Researcher: The target is the cobalamin biosynthesis protein CbiX from Rhodocyclales, possibly just one domain of it: MDALILLAHGARDPDWAAPLRRLQEVVGRQTDAEVHLAFLEFMLPTLPVAIDTAVERGASRISVLPVFLAQSGHVKRDLPEILAQAQSRHPQVSLDLYPALGEAPEVIAALAAAALRAHDGA

The starting design is an 89-residue minibinder: DEMSDEELVDFVRDQAERSFEEYDEEDRLTPEEARIFEAIARFFAALFDDALDDGNDFELILFLIFFAEEIHSFFEDIEDRRRRRRRDQ

Folding the sequences together gives this model.
């Protein structure tokens, strides 16, 4: 089966995950893939653990989607290494990292339109 | 049963506002940091309003997640500044 991991940075207060849980629900209704949450810091599960869990549940294809506006330099270096190590642990699984969701052209277009509105109304 | 889109927006904005008020009341924000918070909040309020007007649930949820990440990053930067100041004392 397929798994999709929604990756967020995390927060010290777990209430900040509410919109991410809503995204998980909305996406989950539209796919047969299992939809998992993972966090880089402060919250569980971490990305490596979420990958291992998805494999244990029988995933043969795992896609990681970073739900970030943009990736920092550290995240940009660290994510490929995390996935390489997970791929080494699970050599028979297809494991892919998507570009950060904030880099999608349709998201950028929406942000640009809103920024122009906010500038003009300021 | 479920939080409506407007209720989710209110929930997230209330959390950010409470966090800001805690920091501001304890003098943990510089005037520049307070201005940056207000700019972030204003920009995302426009994004929420546009997505609500369009009825675009997916876009709204994404903007809420991005807002949460920006606000978390903002307060983490303040906490890192405070840790450096304690070490330097």
């Amino acid at each position: 089966m397929d798994a999709l991991i929604l990756l967020a940075h995390g927060a010290r207060d777990p209430d900040w995950a509410a919109p991410l849980r809503r995204l998980q629900e909305v996406v989950g209704r539209q796919t047969d893939a299992e939809v998992h949450l993972a966090f880089l810091e402060f919250m569980l599960p971490t990305l490596p653990v979420a990958i291992d869990t998805a494999v244990e549940r029988g995933a043969s294809r795992i896609s990681v989607l970073p739900v970030f506006l943009a990736q920092s330099g550290h995240v940009k270096r660290d994510l490929p290494e995390i996935l390489a190590q997970a791929q080494s642990r699970h050599p028979q699984v297809s494991l892919d990292l998507y570009p950060a969701l904030g880099e999608a052209p349709e998201v950028i277009a929406a942000l640009a339109a809103a920024a122009l509105r906010a500038h003009d109304g300021a | 049963d479920e939080m409506s889109d407007e209720e989710l927006v209110d929930f997230v904005r209330d959390q950010a506002e409470r966090s800001f008020e805690e920091y501001d009341e304890e003098d943990r924000l510089t005037p520049e940091e307070a201005r940056i918070f207000e700019a972030i909040a204003r920009f995302f309020a426009a994004l929420f309003d546009d997505a609500l007007d369009d009825g675009n649930d997916f876009e709204l949820i994404l903007f809420l997640i991005f807002f949460a990440e920006e606000i978390h990053s903002f307060f983490e930067d303040i906490e890192d500044r405070r840790r450096r100041r304690r070490r330097d004392q």

How does it sit?

Modeller: Every structure and outcome here is a model's prediction, unverified by measurement. The binder's third helix lies across target Trp16, Pro19, Leu23 and the loop from Val67 to Leu69. Its first helix covers target Asp15 to Arg22, and its second reaches target Leu111 to Arg117. This design is our initial reference, the best so far, against which a variant is judged.

Researcher: Binder Ala68 rests against target Trp16. What's the verdict on alanine 68 to arginine?

Modeller: Unfavorable: weaker predicted binding, with no reliable placement on the target. A long, charged side chain may not fit where a methyl group sat.

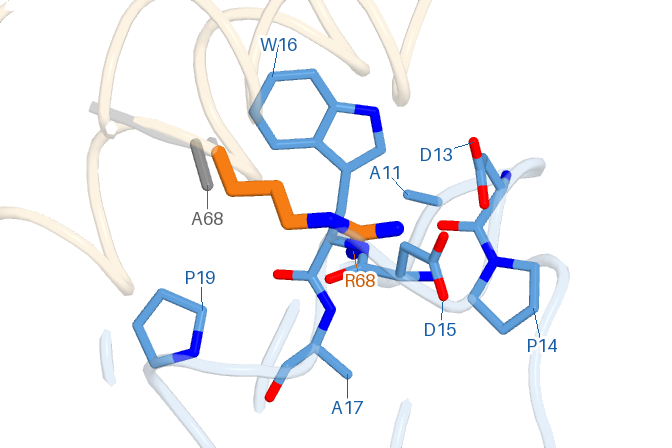
Alanine 68 to arginine, overlaid on the reference pose near target Trp16 and Pro19, with the old side chain gray, the new one orange and target residues blue. In every panel, a dashed line is a polar contact in that particular model; the text follows the consensus of the predictions, so the two can differ.

Researcher: Take glutamate 2 to glutamine, leucine 47 to tryptophan and arginine 83 to leucine. Glu2 and Arg83 sit near like charges, target Glu25 and Arg12, while Leu47 touches target Leu111 and Ala114. Is this a gain-of-binding variant?

Modeller: No, it is predicted to lose binding, and its position becomes uncertain. Tryptophan's bulk could outweigh any relief of repulsion, but the replacements cannot be separated.

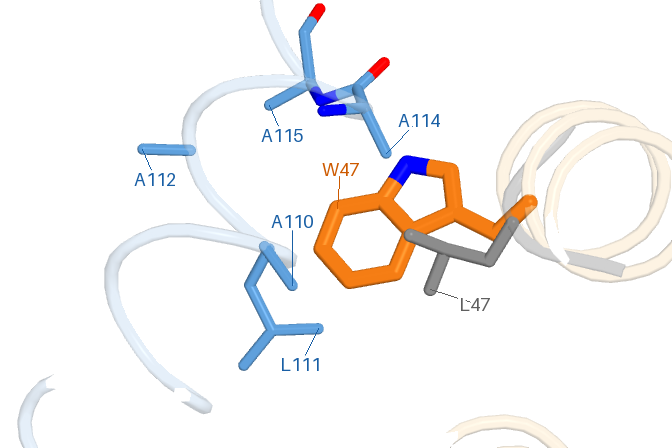
Leucine 47 to tryptophan, overlaid on the reference pose beside target Leu111 and Ala114.

Researcher: What would you expect from phenylalanine 11 to arginine, isoleucine 65 to tyrosine and phenylalanine 66 to leucine? On the target, Phe11 meets Asp15 and Ala18; Ile65 meets Pro19, Leu20, Leu23 and Val67; and Phe66 meets Phe68, Leu69, Gly102 and Val107.

Modeller: Expect weaker binding, likely, with no dependable pose. Reshaping three nonpolar contacts at once probably spoils the fit.

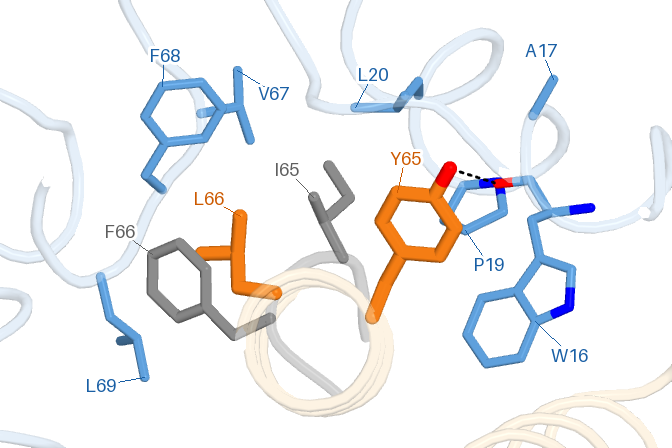
Isoleucine 65 to tyrosine and phenylalanine 66 to leucine, near target Pro19, Leu20 and Phe68.

Researcher: Binder Gln15 lies against target Asp15 and Trp16. How does glutamine 15 to leucine fare?

Modeller: Favorably: predicted binding is stronger, and this becomes the reference. Leucine keeps both partners and plausibly suits the tryptophan ring better than a polar amide. Binder Ala16 now touches that ring too, while His72 leaves target Ala11.

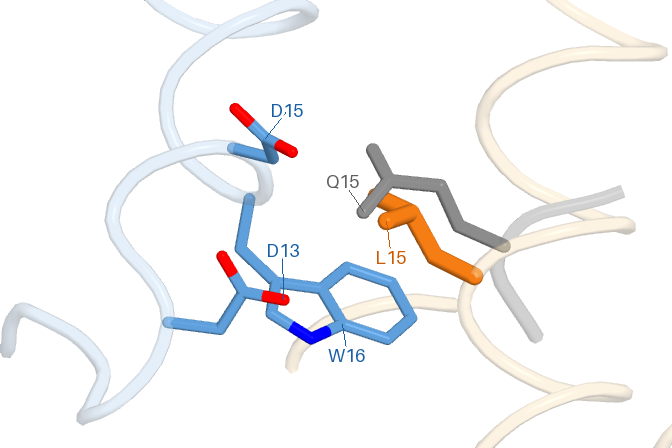
Glutamine 15 to leucine, beside target Asp15 and Trp16.

Researcher: On this reference, does alanine 68 to arginine, at the contact with target Trp16, gain binding?

Modeller: No, the predicted loss is large, and the binder finds no settled position. Space beside the ring seems limited.

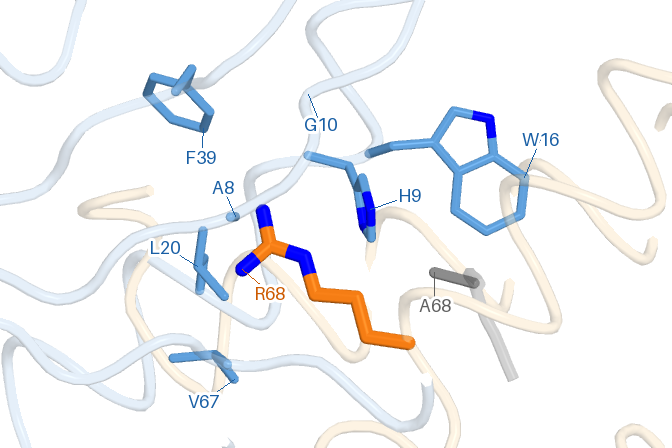
Alanine 68 to arginine, overlaid on the reference pose near target His9, Trp16 and Val67.

Researcher: Glu59 grazes target Ala110 and Ala114, and Ile71 touches target Trp16. What should glutamate 59 to leucine with isoleucine 71 to valine do?

Modeller: Expect stronger binding, probably, and both carry forward. Leu59 packs against target Val107, and Val71 keeps the tryptophan contact. Binder Leu8, Leu62 and His72 pick up target Pro19, Leu23 and Ala11 respectively, while Phe66 loses target Leu111. Removing a charge from a nonpolar patch may help, though neither replacement is isolated.

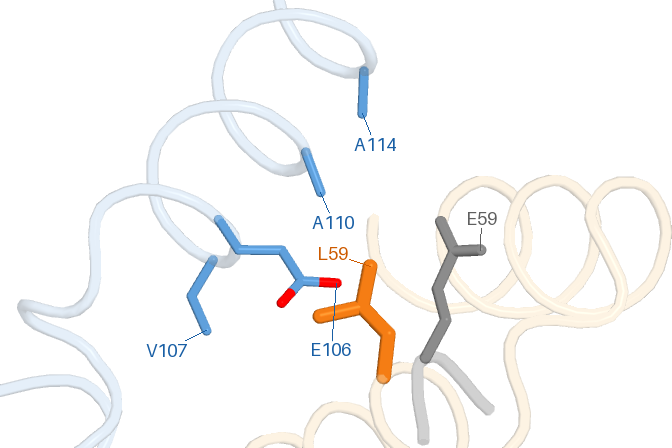
Glutamate 59 to leucine, near target Val107 and Ala110.

Researcher: What's the verdict on glutamate 2 to aspartate, phenylalanine 43 to leucine and phenylalanine 66 to tyrosine? Here Glu2 pairs with target Arg22 and Arg29, Phe43 touches target Leu111 and Ala114, and Phe66 covers target Val67 to Leu69, Leu101 and Gly102.

Modeller: Indifferent: no real predicted change, so the reference stays. Tyr66 hydrogen-bonds to the backbone of target Gly102, but Asp2 loses the salt bridges and Leu43 only brushes the target. These effects may cancel.

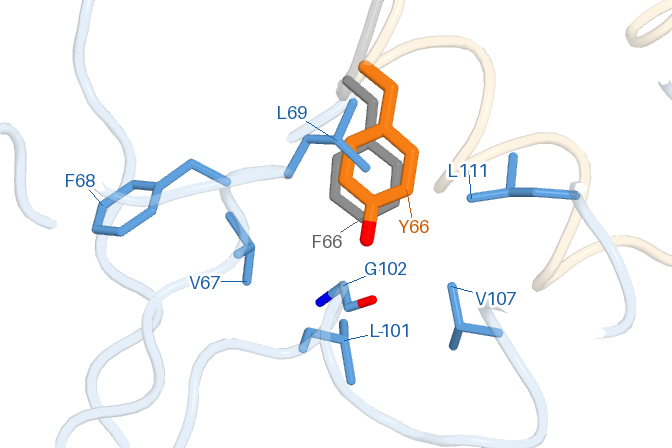
Phenylalanine 66 to tyrosine, among target Phe68, Leu69 and Gly102.

Researcher: With Leu59 and Val71 present, and Ala68 still against target Trp16, is alanine 68 to arginine a gain?

Modeller: No, predicted binding falls sharply, without a credible pose. The smaller valine nearby apparently does not make room.

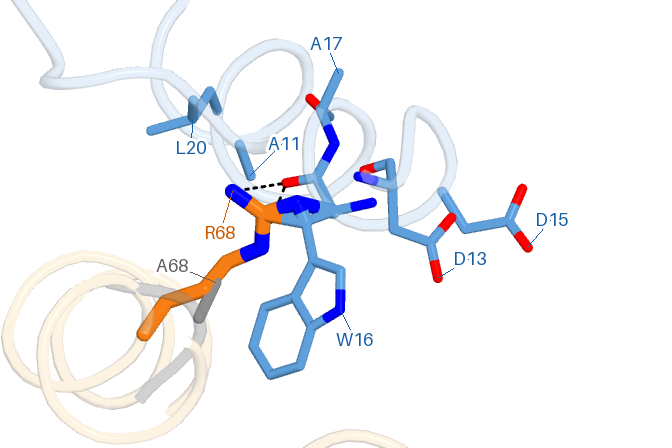
Alanine 68 to arginine, near target Asp13, Trp16 and Leu20.

Researcher: Binder Ala16 touches target Trp16, and Ile65 sits among target Pro19, Leu20, Leu23 and Val67. What do you expect from alanine 16 to serine with isoleucine 65 to leucine?

Modeller: Expect much weaker binding, with the placement unresolved. The hollow may need isoleucine's particular branching, or serine's hydroxyl may sit poorly by the ring.

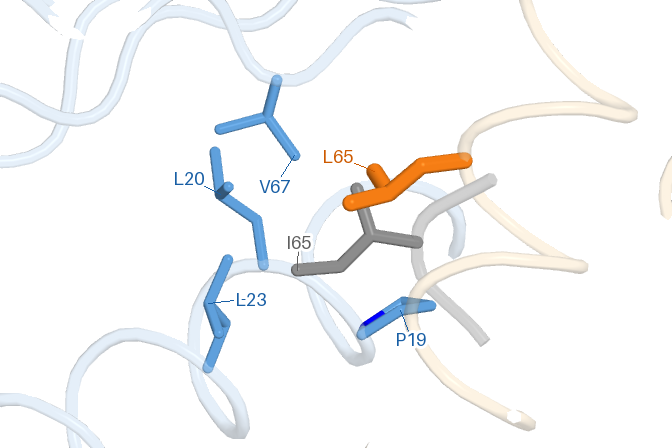
Isoleucine 65 to leucine, among target Pro19, Leu20, Leu23 and Val67.

Researcher: Binder Glu25 has no lasting target contact. Your verdict on glutamate 25 to alanine?

Modeller: Indifferent: predicted binding hardly moves, and it is not kept. Alanine makes no steady contact either, presumably lying outside the interface.

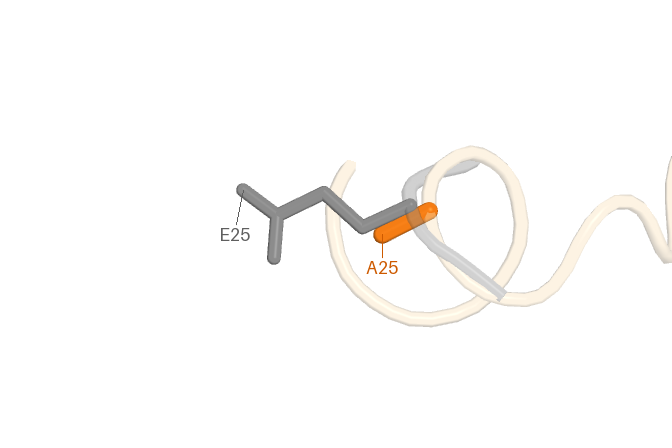
Glutamate 25 to alanine, with no target residue close enough to draw.

Researcher: Consider valine 12 to isoleucine, phenylalanine 44 to tryptophan and glutamate 69 to glutamine. Val12 touches target Trp16 and Pro19, Phe44 has no steady partner, and Glu69 skims target His9 and Phe68. Is this a gain?

Modeller: Yes, it is predicted to gain binding, and all three enter the reference. Gln69 packs against target His9 and Phe68 and hydrogen-bonds to the backbone of Val67. An amide can donate that bond where a carboxylate cannot, which may contribute. Ile12 keeps valine's partners, and Trp44 shows no steady contact here.

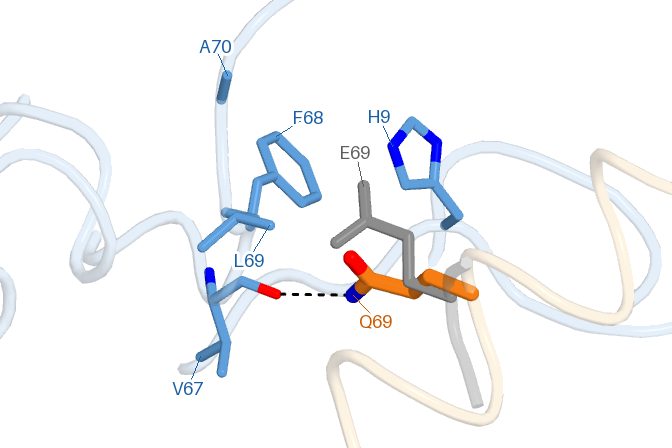
Glutamate 69 to glutamine, beside target His9, Val67 and Phe68.

Researcher: Ser19 grazes target Trp16, and His72 touches target Ala11 and Phe42. What would serine 19 to glutamine with histidine 72 to leucine do?

Modeller: Expect stronger binding, probably; both are kept. Gln19 still only grazes the tryptophan, while Leu72 packs against it. Fuller nonpolar cover of the ring is a plausible reason, though the credit cannot be divided.

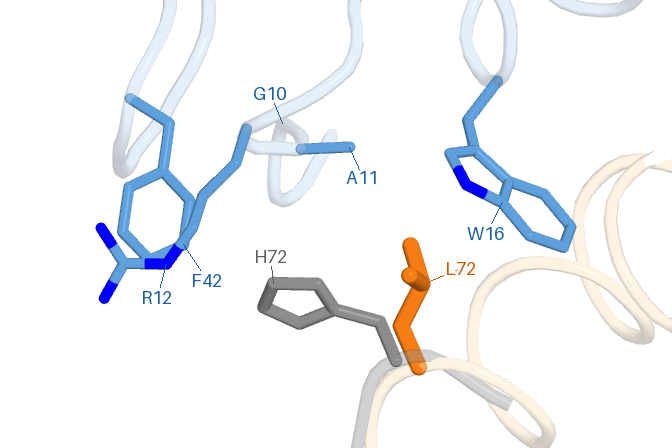
Histidine 72 to leucine, near target Ala11, Trp16 and Phe42.

Researcher: How about leucine 8 to lysine, leucine 62 to phenylalanine and leucine 64 to phenylalanine? On the target, Leu8 touches Ala18, Pro19 and Arg22; Leu62 touches Leu23 and Leu101; and Leu64 touches Pro19.

Modeller: Very unfavorable: far weaker predicted binding and no trustworthy pose. The rings could crowd the interface, and lysine could repel target Arg22.

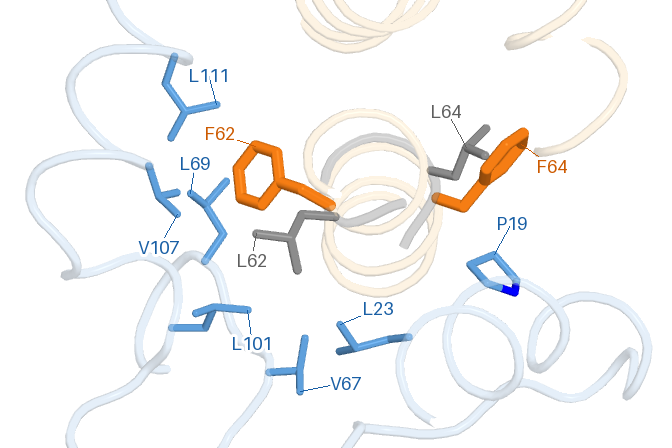
Leucine 62 and leucine 64 to phenylalanine, near target Pro19, Leu23 and Leu101.

Researcher: Asp50 forms a salt bridge with target Arg117, and Phe63 touches target Ala110 and Leu111. Do aspartate 50 to glutamate and phenylalanine 63 to methionine gain binding?

Modeller: No, the prediction is neutral, so neither stays. Glu50 keeps the bridge and reaches target Ala118, while Met63 retains only Leu111. Binder Trp44 loses a contact it has in the current reference, with target Leu69. Preserving charge and nonpolar character seems sufficient here.

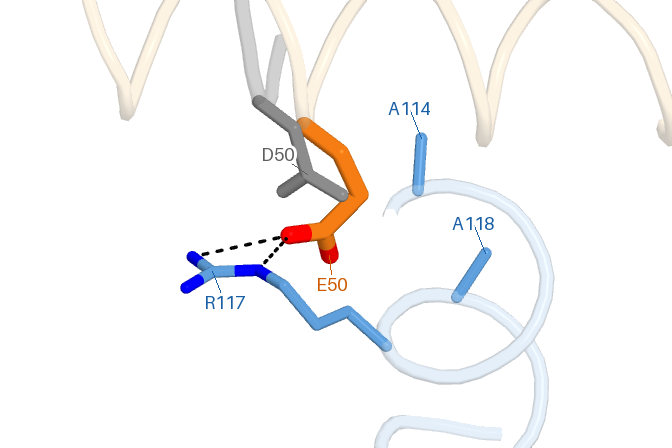
Aspartate 50 to glutamate, beside target Arg117 and Ala118.

Researcher: What if those same two replacements come with aspartate 27 to glycine, in a binder loop with no steady target contact?

Modeller: Expect roughly unchanged binding, leaving the reference as it is. Gly27 stays clear of the target. Binder Asp54 adds a salt bridge to target Arg117, and Leu47 and Leu62 add packing, but the contacts do not explain why no benefit follows.

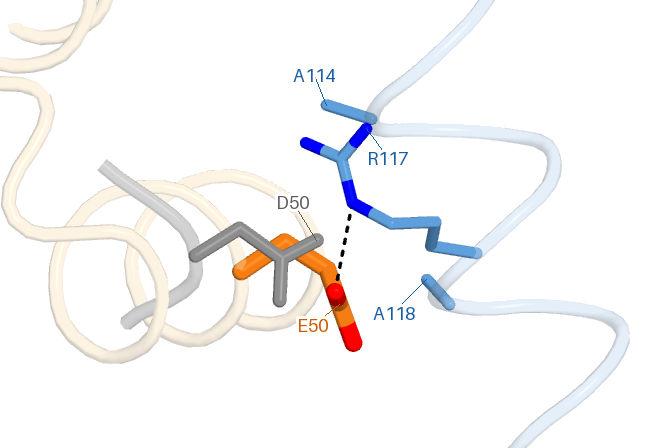
Aspartate 50 to glutamate, near target Ala114, Arg117 and Ala118.

Researcher: Ala68 touches target Trp16, while Gln69 meets target His9 and the backbone of Val67. What's the verdict on alanine 68 to arginine with glutamine 69 to aspartate?

Modeller: Very unfavorable: much weaker predicted binding, with no clear placement. Arginine's bulk could account for it, and aspartate also cannot donate glutamine's hydrogen bond.

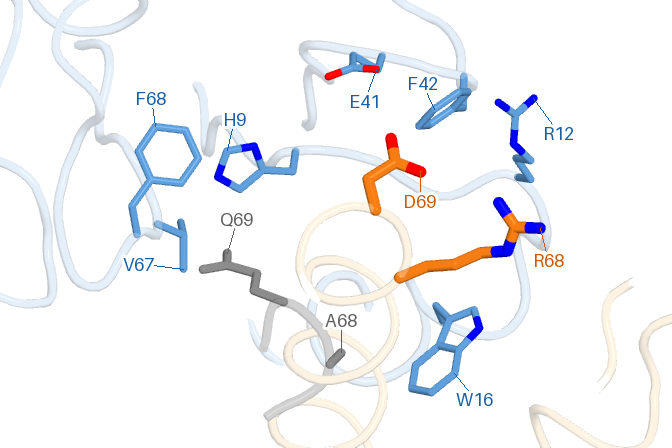
Alanine 68 to arginine and glutamine 69 to aspartate, overlaid on the reference pose near target His9, Trp16 and Val67.

Researcher: Is leucine 62 to isoleucine with alanine 68 to arginine a gain? Leu62 touches target Leu23 and Leu101, and Ala68 touches target Trp16.

Modeller: No, it is predicted to lose binding, although it does settle on the target. Arg68 packs against target Trp16 and hydrogen-bonds to the backbones of His9 and Trp16. However, Ile62 loses target Leu23, and binder Gln69 and Trp44 lose target His9 and Leu69. Accommodating arginine may cost more than its new bonds repay.

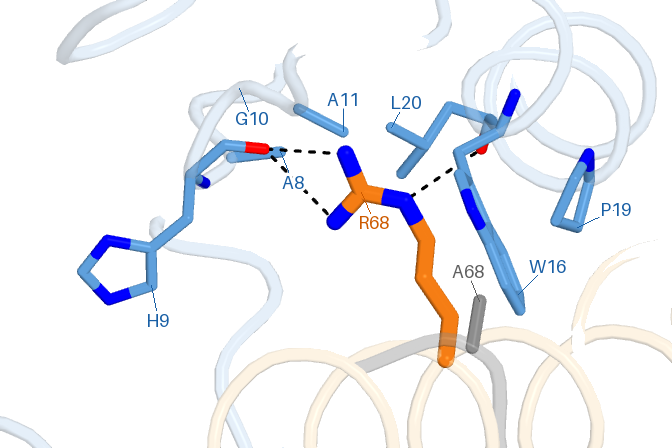
Alanine 68 to arginine, among target His9, Gly10 and Trp16.

Researcher: Which design is best overall?

Modeller: The reference carrying Ile12, Leu15, Gln19, Trp44, Leu59, Gln69, Val71 and Leu72. It has a confident interface and is predicted to bind far better than the start: DEMSDEELVDFIRDLAERQFEEYDEEDRLTPEEARIFEAIARFWAALFDDALDDGNDFLLILFLIFFAQEVLSFFEDIEDRRRRRRRDQ

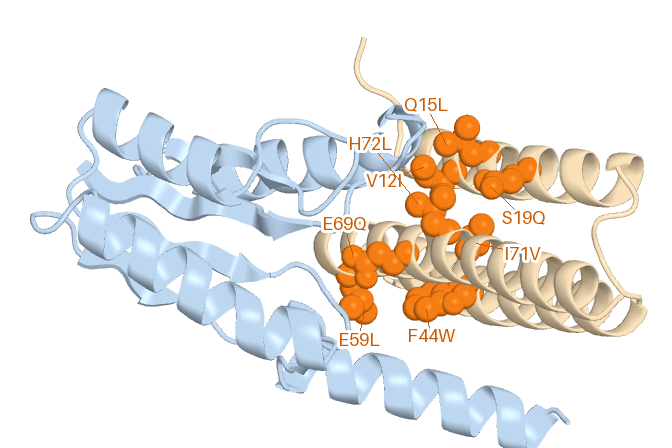
The final complex, with the target pale blue, the binder pale orange and the replaced side chains as orange spheres.

Researcher: What does this target want from a binder?

Modeller: The predictions favor nonpolar cover for target Trp16, from binder Leu15, Val71, Leu72 and a small alanine at 68. They favor keeping binder Leu8, Ile12, Leu62, Leu64 and Ile65 along target Pro19 and Leu23, with an aromatic ring at 66 and an amide at 69 against the target's Val67 loop. Nonpolar side chains at binder 44, 47, 59 and 63 suit the patch around target Ala110 and Leu111, and acids at 5 and 50 pair with target Arg22 and Arg117.

Above all, they argue against arginine at 68. Less certainly, because those replacements come in groups, they discourage reshaping Ile65, adding bulk at 47, 62 or 64, and placing positive charge at 8 or 11.